# Mutating a minibinder against a bacterial PIN domain-containing protein

The target was a bacterial PIN domain-containing protein.

Target sequence: MKHSVLLDTSFFIRLLNDEDPLHLNAVGYFKYFLENEIALKISTISIAEYCVLGELDDLPLKNVQIVPFNLKDAEKTGEFAKIIFTENKINVEKLSPRAIIPNDSKLFAQSDLDKTISHFVTSDVRSKNTLALLKKGTNPKFDIISIDVQYTETFGILDL

Starting binder sequence: MSSDKLLRKILISFVAREKGGAPLEDVLEEAFWLFLKAGYASKEEKEVFFEEMKKYLEEKKKQ

Predicted structure:
């Protein structure tokens, strides 16, 4: 069964900077996904974050599908954020209307709504903790790859 | 800046690292087929690709 991964801003920052401590890990995942015909996706949210310091043309868009953040994603983001706040013991009813919604809840919503996305791929190790909170209140259909773990370990590959 | 050219260098360096000890020709062949599959190279440019990537890898070794 063919599947896809959603790659966030942090993945591309490390992929494109050969002095980054996680550069080789990012390259390994990128090569692995290409070799195995795993579809690569990037959210327009992640593109916006990248473009704070980078340029759109830096991104390898020949093989990375751009996924717009749309109305259904926004609705699900609110649902996920409410669960995450609740499980983190934040009183949701006292939140300001302008409370900052966790960025992970946006990307988690996109990852869950697209049934082809098996993994959200990030270098932010905190994202697994956020997903653990979400899992206390719902059953998301994706999991997280944190690229601080090498792709050979994640996928159980023995290089010859 | 061309992302295709940057990614070629990134991927060939990674392939060379993974296949340390392999003949240079085998490293270049594997990287070229990966780039073809990914759309970062075309068949018409194979000879230019080999020339450019060989030079790049030799320069990288001197660092």
């Amino acid at each position: 069964m063919k599947h896809s991964v959603l790659l966030d801003t942090s993945f591309f920052i490390r992929l494109l900077n050969d002095e980054d401590p996680l550069h080789l890990n990012a390259v390994g995942y990128f090569k692995y996904f290409l070799e195995n015909e795993i579809a690569l996706k990037i959210s327009t949210i992640s593109i916006a974050e990248y473009c704070v310091l980078g340029e759109l043309d830096d991104l390898p868009l020949k093989n990375v599908q751009i996924v717009p953040f749309n109305l259904k994603d926004a609705e699900k983001t609110g649902e996920f954020a409410k669960i995450i706040f609740t499980e983190n013991k934040i009183n949701v009813e006292k939140l300001s209307p302008r409370a900052i919604i966790p960025n992970d809840s946006k990307l988690f919503a996109q990852s869950d709504l697209d049934k082809t996305i098996s993994h959200f791929v990030t270098s932010d190790v905190r994202s697994k903790n956020t997903l653990a909170l979400l899992k206390k209140g719902t059953n998301p259909k994706f999991d997280i790859i944190s690229i601080d773990v090498q792709y050979t370990e994640t996928f159980g590959i023995l290089d010859l | 800046m061309s992302s295709d050219k940057l990614l070629r260098k990134i991927l060939i360096s990674f392939v060379a690292r993974e296949k340390g000890g392999a003949p240079l020709e085998d490293v270049l062949e594997e990287a070229f087929w990966l780039f073809l599959k990914a759309g970062y190279a075309s068949k018409e440019e194979k000879e230019v690709f080999f020339e450019e990537m060989k030079k790049y890898l030799e320069e990288k070794k001197k660092q």

Every structure, and every gain or loss in binding described here, was computed rather than measured.

## Candidate 1: V15I

V15, in the binder's first helix, rested against target K31. For predicted binding, V15I was highly beneficial, and this candidate became the incumbent, the design to beat. I15 still met K31, while binder L34 lost its contact with that residue. The extra carbon probably fitted better against the hydrocarbon stem of the lysine.

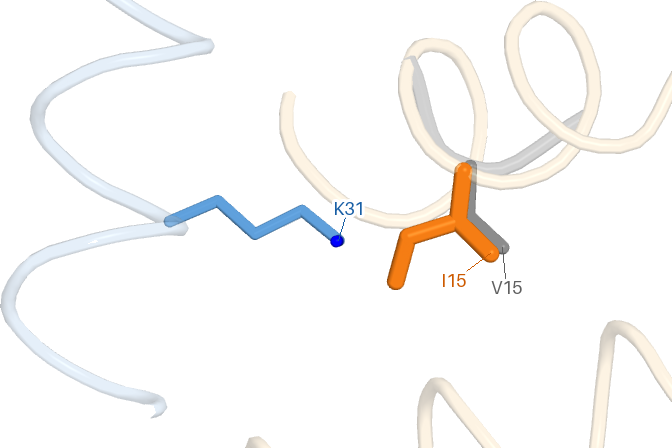
V15I beside target K31, with the old side chain gray, the new one orange and the target's residues blue. In every panel, a dashed line is a polar contact in that particular model; only those that persist from model to model count as bonds in the text.

## Candidate 2: I15V, E30Q and K37G

Binder I15 touched target K31, and binder E30 formed a salt bridge to it. Binder K37 paired with target E37 and hydrogen-bonded to the backbone of target E35. In this variant, predicted recognition was far poorer than in the incumbent, and no reliable binding arrangement emerged. Undoing V15I while removing salt bridges could explain this, and glycine may also have loosened the second helix.

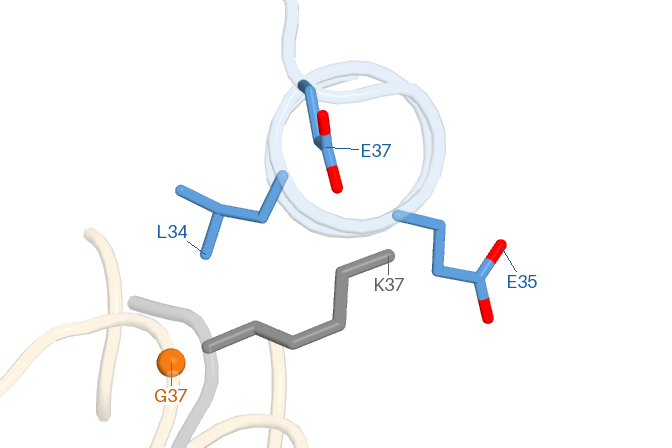
K37G overlaid on the incumbent's pose, near target L34, E35 and E37.

## Candidate 3: I15V, R17K and K61E

Binder I15 lay against target K31 and binder R17 against target L24, while K61, in the third helix, had no lasting target partner. Together, the mutations greatly worsened modelled binding. V15 and K17 kept the same partners, and E61 stayed clear of the target. The contacts explained little, although the first candidate made the return to valine a reasonable suspect.

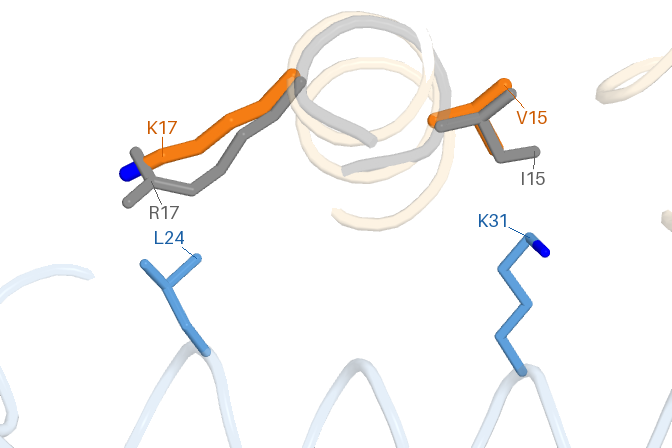
I15V and R17K with target L24 and K31.

## Candidate 4: S3M, L7W and E18Y

Binder S3 touched target D58, and binder L7 sat against target F30 and P60. Binder E18 made a salt bridge to target K31 and a hydrogen bond to target Y151. Benchmarked against the incumbent, the variant ranked far lower for predicted binding and could not be placed with confidence. Tryptophan may have been too bulky, and tyrosine lacked the charge that suited K31.

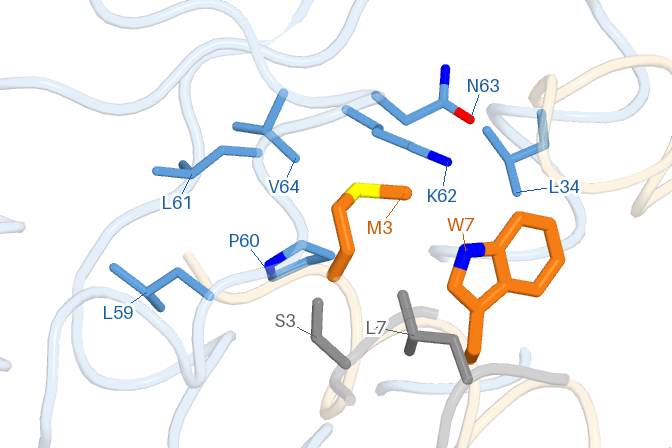
L7W and S3M overlaid on the incumbent's pose, near target L34 and the L59 to V64 loop.

## Candidate 5: F14A

The ring of binder F14 covered target L24, V27, G28 and K31. With F14A applied, contact with the target was expected to weaken sharply, and no dependable complex formed. A helical glycine such as G28 leaves a shallow hollow among its neighbours, which a ring could probably fill and alanine could not.

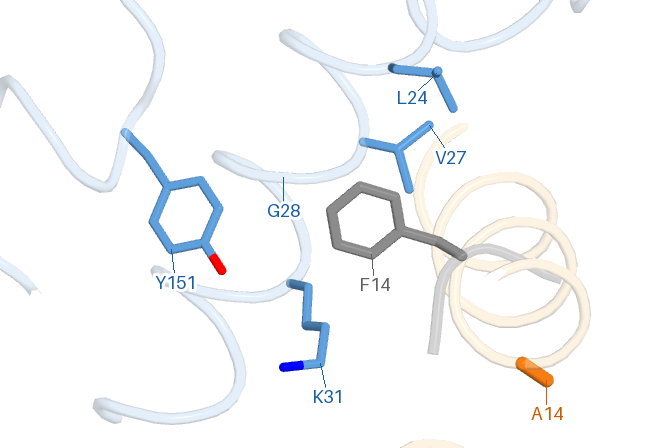
F14A overlaid on the incumbent's pose, with target L24, V27, G28, K31 and Y151.

## Candidate 6: F14A and K37M

Binder F14 lay over the patch around target G28, and binder K37 engaged target E35 and E37. For predicted binding, the pair of mutations was very harmful, leaving the binder's placement uncertain. F14A had done as much alone, so little could be learned about methionine at position 37.

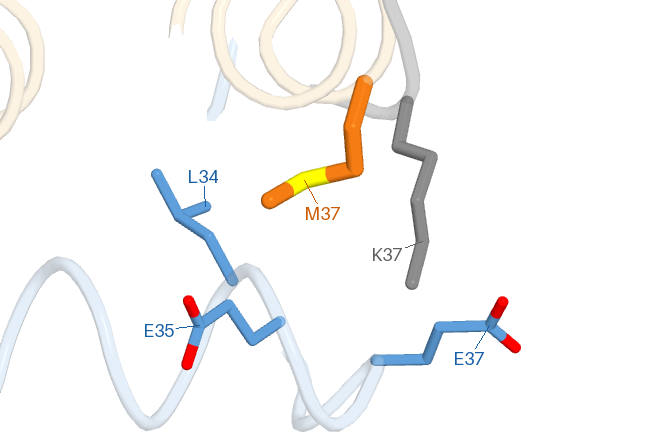
K37M overlaid on the incumbent's pose, near target L34, E35 and E37.

## Candidate 7: L7I and F14Y

Binder L7 contacted target F30 and P60, while binder F14 spanned target L24, V27, G28 and K31. In this variant, modelled recognition improved over the incumbent, and both mutations were carried forward. I7 additionally reached target L15, and Y14 kept the old ring's partners. Both preserved the character of the side chain and may have refined its fit, but neither was tested alone.

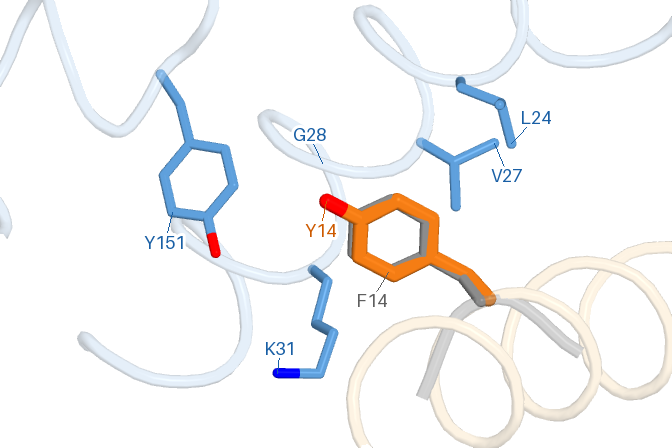
F14Y with target L24, V27, G28, K31 and Y151.

## Candidate 8: L6K

Binder L6 only grazed target L16. Replacing it with lysine made computed binding much worse. K6 found no steady partner and the binder shifted, separating its I10 from target H23 and breaking the salt bridge between its E30 and target K31. The shift may have been the cost, though the contacts did not reveal why it happened in this sequence.

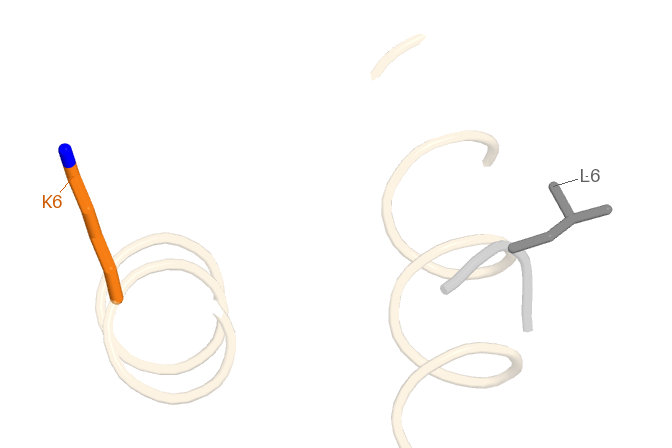
L6K, with the earlier binder overlaid on the variant's pose.

## Candidate 9: L6K, E30D and F35L

Binder L6 brushed target L16, and binder F35 had no stable target contact. Binder E30 paired with target K31 but also sat near the like charge of target E35. Against the incumbent, this variant ranked higher for predicted binding and replaced it.

K6 now lay against target L16 and hydrogen-bonded to its backbone, while D30 and L35 made no steady target contact. Binder I10 gained target L15, and binder Y40 gained a hydrogen bond to the backbone of target N63. Since L6K alone had fared badly, its effect apparently depended on one or both companions. Perhaps the shorter aspartate eased repulsion from E35.

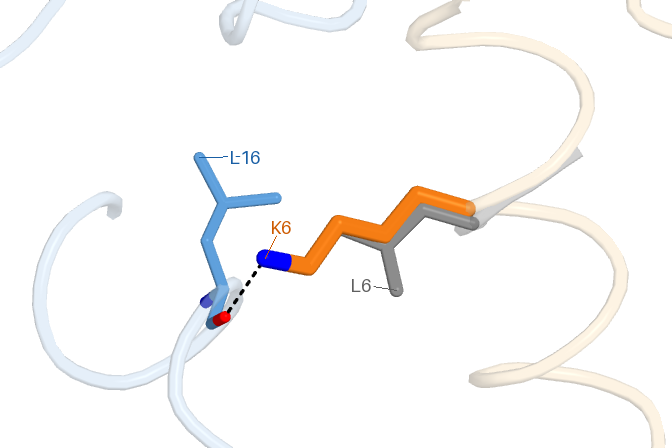
L6K with target L16.

## Candidate 10: E18Q, A38Y and Y40L

Binder E18 held target K31 and Y151, and binder A38 met target L34 and N63. Binder Y40 nestled against target F30, P60, K62 and N63, hydrogen-bonding to that loop's backbone. With these mutations applied, binding was expected to weaken greatly. The binder adopted a different pose, with Q18 disengaged, Y38 just brushing target P60 and L40 just brushing target K62. Lost polar bonds and crowding at position 38 were both plausible causes.

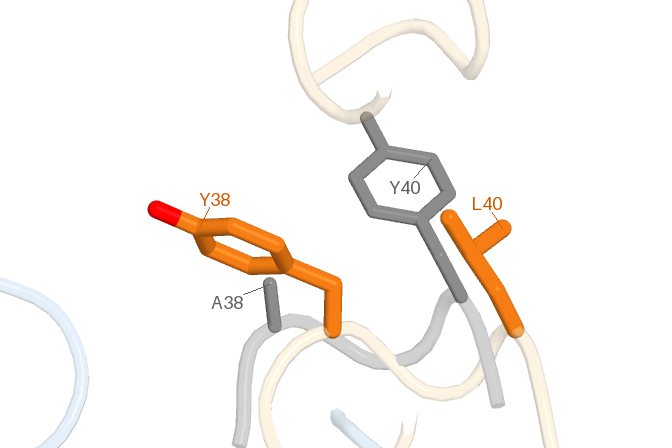
Y40L and A38Y, with the earlier binder overlaid on the variant's pose.

## Candidate 11: L11M, I12V and W33N

Binder L11 leaned on target F30 and K31, whereas binder I12 and W33 had no persistent target contacts. For modelled binding, the combination was beneficial, and it became the incumbent. M11 kept the same partners, V12 and N33 stayed off the interface, and binder I10 lost target L15. Flexible methionine may have fitted more comfortably, but the contacts did not single out a cause.

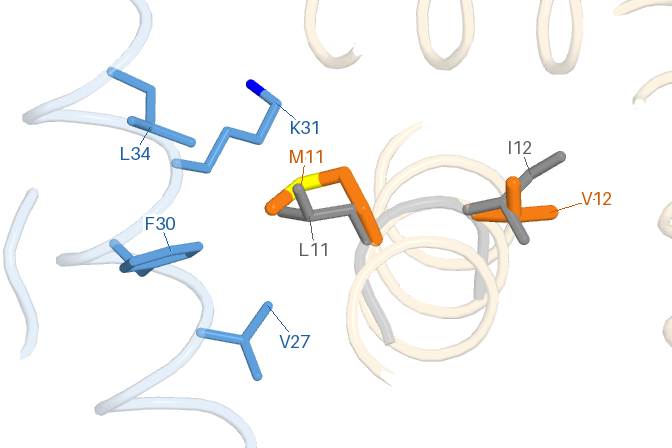
L11M and I12V with target V27, F30, K31 and L34.

## Candidate 12: S3T and Y14S

Binder S3 skimmed target D57 to P60, while binder Y14 covered the patch around target G28. In this variant, predicted recognition fell far below the incumbent's. The binder sat differently, and neither new residue held a steady contact. Loss of the ring was the likelier cause, given F14A, though S3T could have contributed.

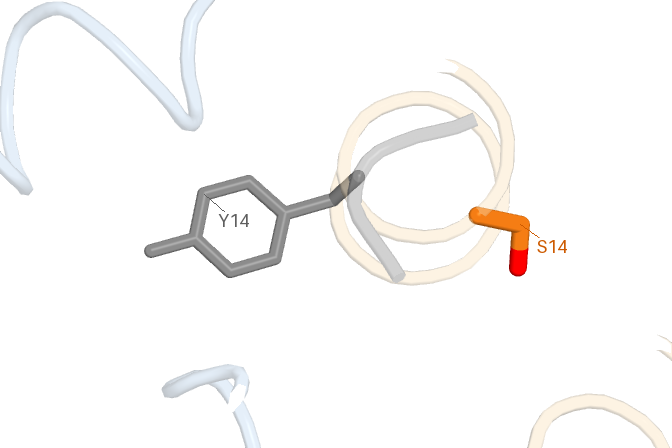
Y14S, with the earlier binder overlaid on the variant's pose.

## Candidate 13: K6E, Y14T and E18Q

Binder K6 bonded to the backbone of target L16, binder Y14 lay over target G28 and its neighbours, and binder E18 engaged target K31 and Y151. This set of mutations severely worsened computed binding and yielded no trustworthy pose. Several losses probably added up: glutamate could not donate lysine's hydrogen bond, threonine had no ring, and glutamine could not form a salt bridge.

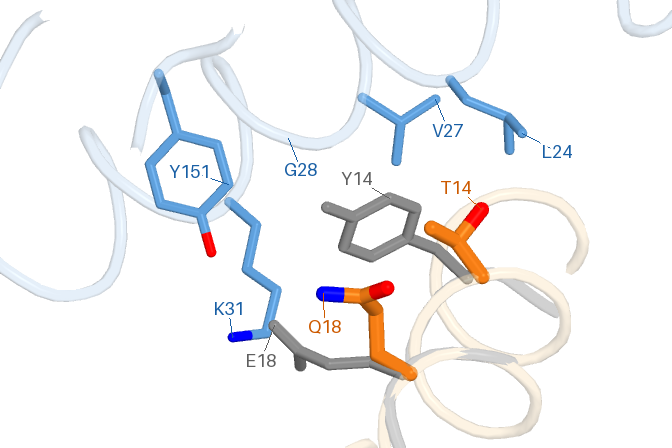
Y14T and E18Q overlaid on the incumbent's pose, with target L24, V27, G28, K31 and Y151.

## Candidate 14: M11V and Y14W

Binder M11 touched target F30 and K31, next to binder Y14 on target L24, V27, G28 and K31. Compared with the incumbent, the variant ranked much lower for predicted binding. W14 kept the ring's partners and added target Y151, but V11 scarcely reached F30. Binder I10 lost target L16, and binder E18 came near the like charge of target E35. Valine may have been too short, tryptophan too large, or both.

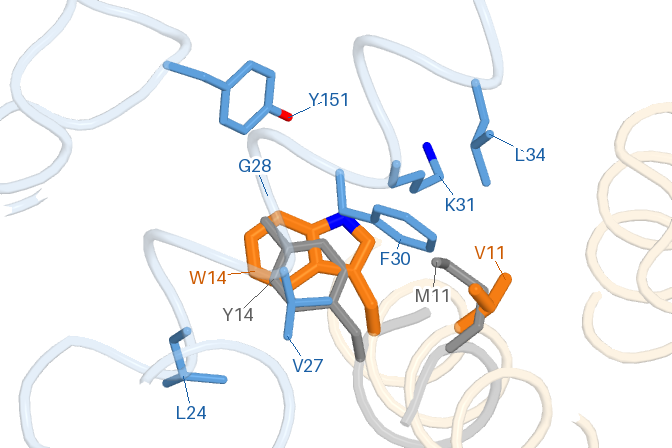
Y14W and M11V with target L24, V27, G28, F30, K31, L34 and Y151.

## Candidate 15: I7F

Binder I7 was tucked against target F30 and P60. With I7F applied, contact with the target was predicted to weaken substantially. F7 kept both partners, and binder S3 and M11 picked up contacts. However, binder D4, K6 and M11 lost their packing against target K62, L16 and F30, respectively. The larger ring probably pushed its neighbours out of place.

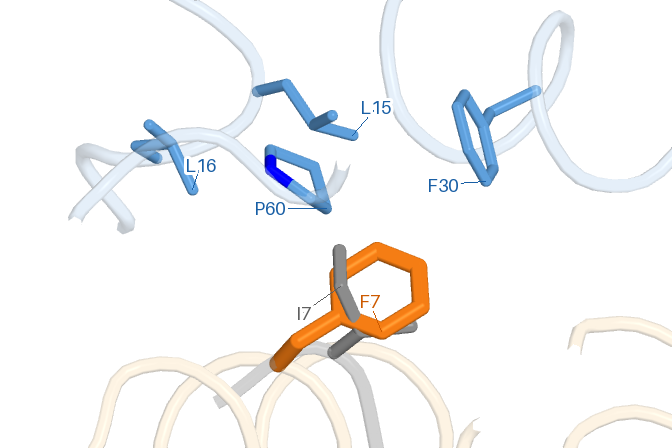
I7F with target L15, L16, F30 and P60.

## Candidate 16: I10V and I15E

Binder I10 contacted target L16, H23 and V27, and binder I15 rested on target K31. For computed binding, these mutations were highly damaging, and no convincing complex emerged. Glutamate beside a lysine might look attractive, but position 15 seemed to need nonpolar contact with the lysine's stem. Shortening I10 may also have left a gap.

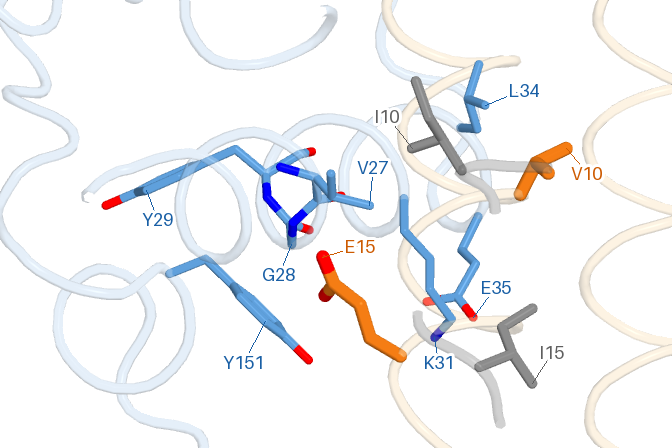
I10V and I15E overlaid on the incumbent's pose, with target residues including V27, K31 and E35.

## Candidate 17: E18W

Binder E18 formed a salt bridge with target K31 and a hydrogen bond with target Y151. In the E18W variant, modelled recognition was far poorer than in the incumbent, with no well-defined placement. Tryptophan removed the negative charge and added bulk, either of which could have disrupted this polar site.

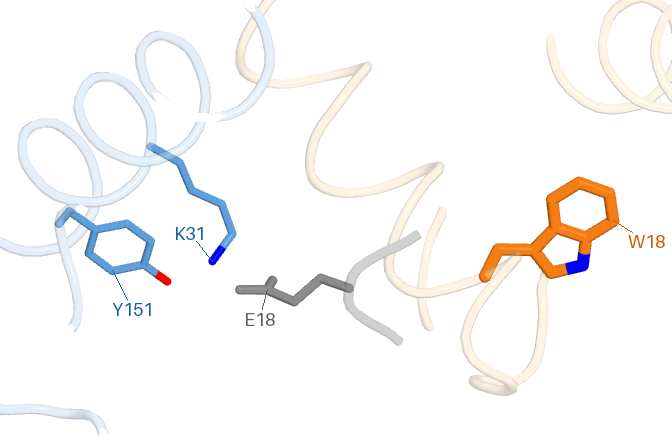
E18W overlaid on the incumbent's pose, with target K31 and Y151.

## Candidate 18: D4E, I7W and I10K

Binder D4 paired with target K62, binder I7 met target F30 and P60, and binder I10 touched target L16, H23 and V27. The combination made predicted binding much worse and left the pose unresolved. W7 probably crowded its site, as F7 seemed to, while K10 brought a charge to a largely nonpolar surface. The effect of D4E could not be separated.

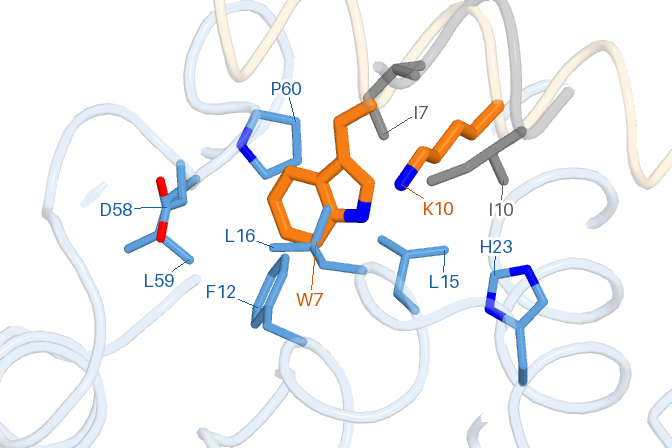
I7W and I10K overlaid on the incumbent's pose, with target residues including L15, L16, H23 and P60.

## The final design

Candidate 11 was the best overall and ranked far above the start for predicted binding. It carried L6K, L7I, L11M, I12V, F14Y, V15I, E30D, W33N and F35L.

Final binder sequence: MSSDKKIRKIMVSYIAREKGGAPLEDVLEDAFNLLLKAGYASKEEKEVFFEEMKKYLEEKKKQ

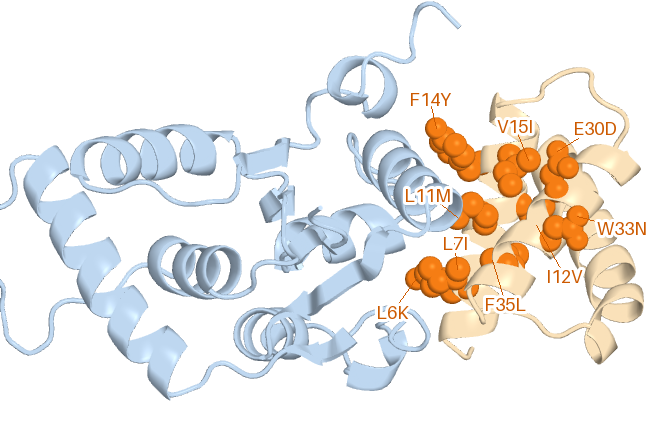
The whole final complex, with the target pale blue, the binder pale orange and side chains that differ from the start as orange spheres.

## What this target wants from a binder

The predictions favored a largely nonpolar stripe along the binder's first helix. At position 14, that meant tyrosine or phenylalanine over target L24, V27, G28 and K31. At 15, it meant isoleucine against target K31, the only gain traced to a single mutation. Medium-sized side chains completed the stripe: isoleucine or leucine at 7, isoleucine at 10, and methionine or leucine at 11.

Around it, the favored designs kept complementary charges, with binder D4, E18 and K37 facing target K62, K31 and E37, respectively. The binder's small A38 and aromatic Y40 met the target loop around N63, although neither was tested alone. Lysine at binder position 6 was favored only in the company of E30D and F35L.

On the evidence of single mutations, the predictions argued against alanine at binder position 14, phenylalanine at 7 and tryptophan at 18. With less certainty, combined mutations also argued against tryptophan at 7 or 14, small polar residues at 14, valine at 11, charges at 10 or 15, and giving up the charge at 18.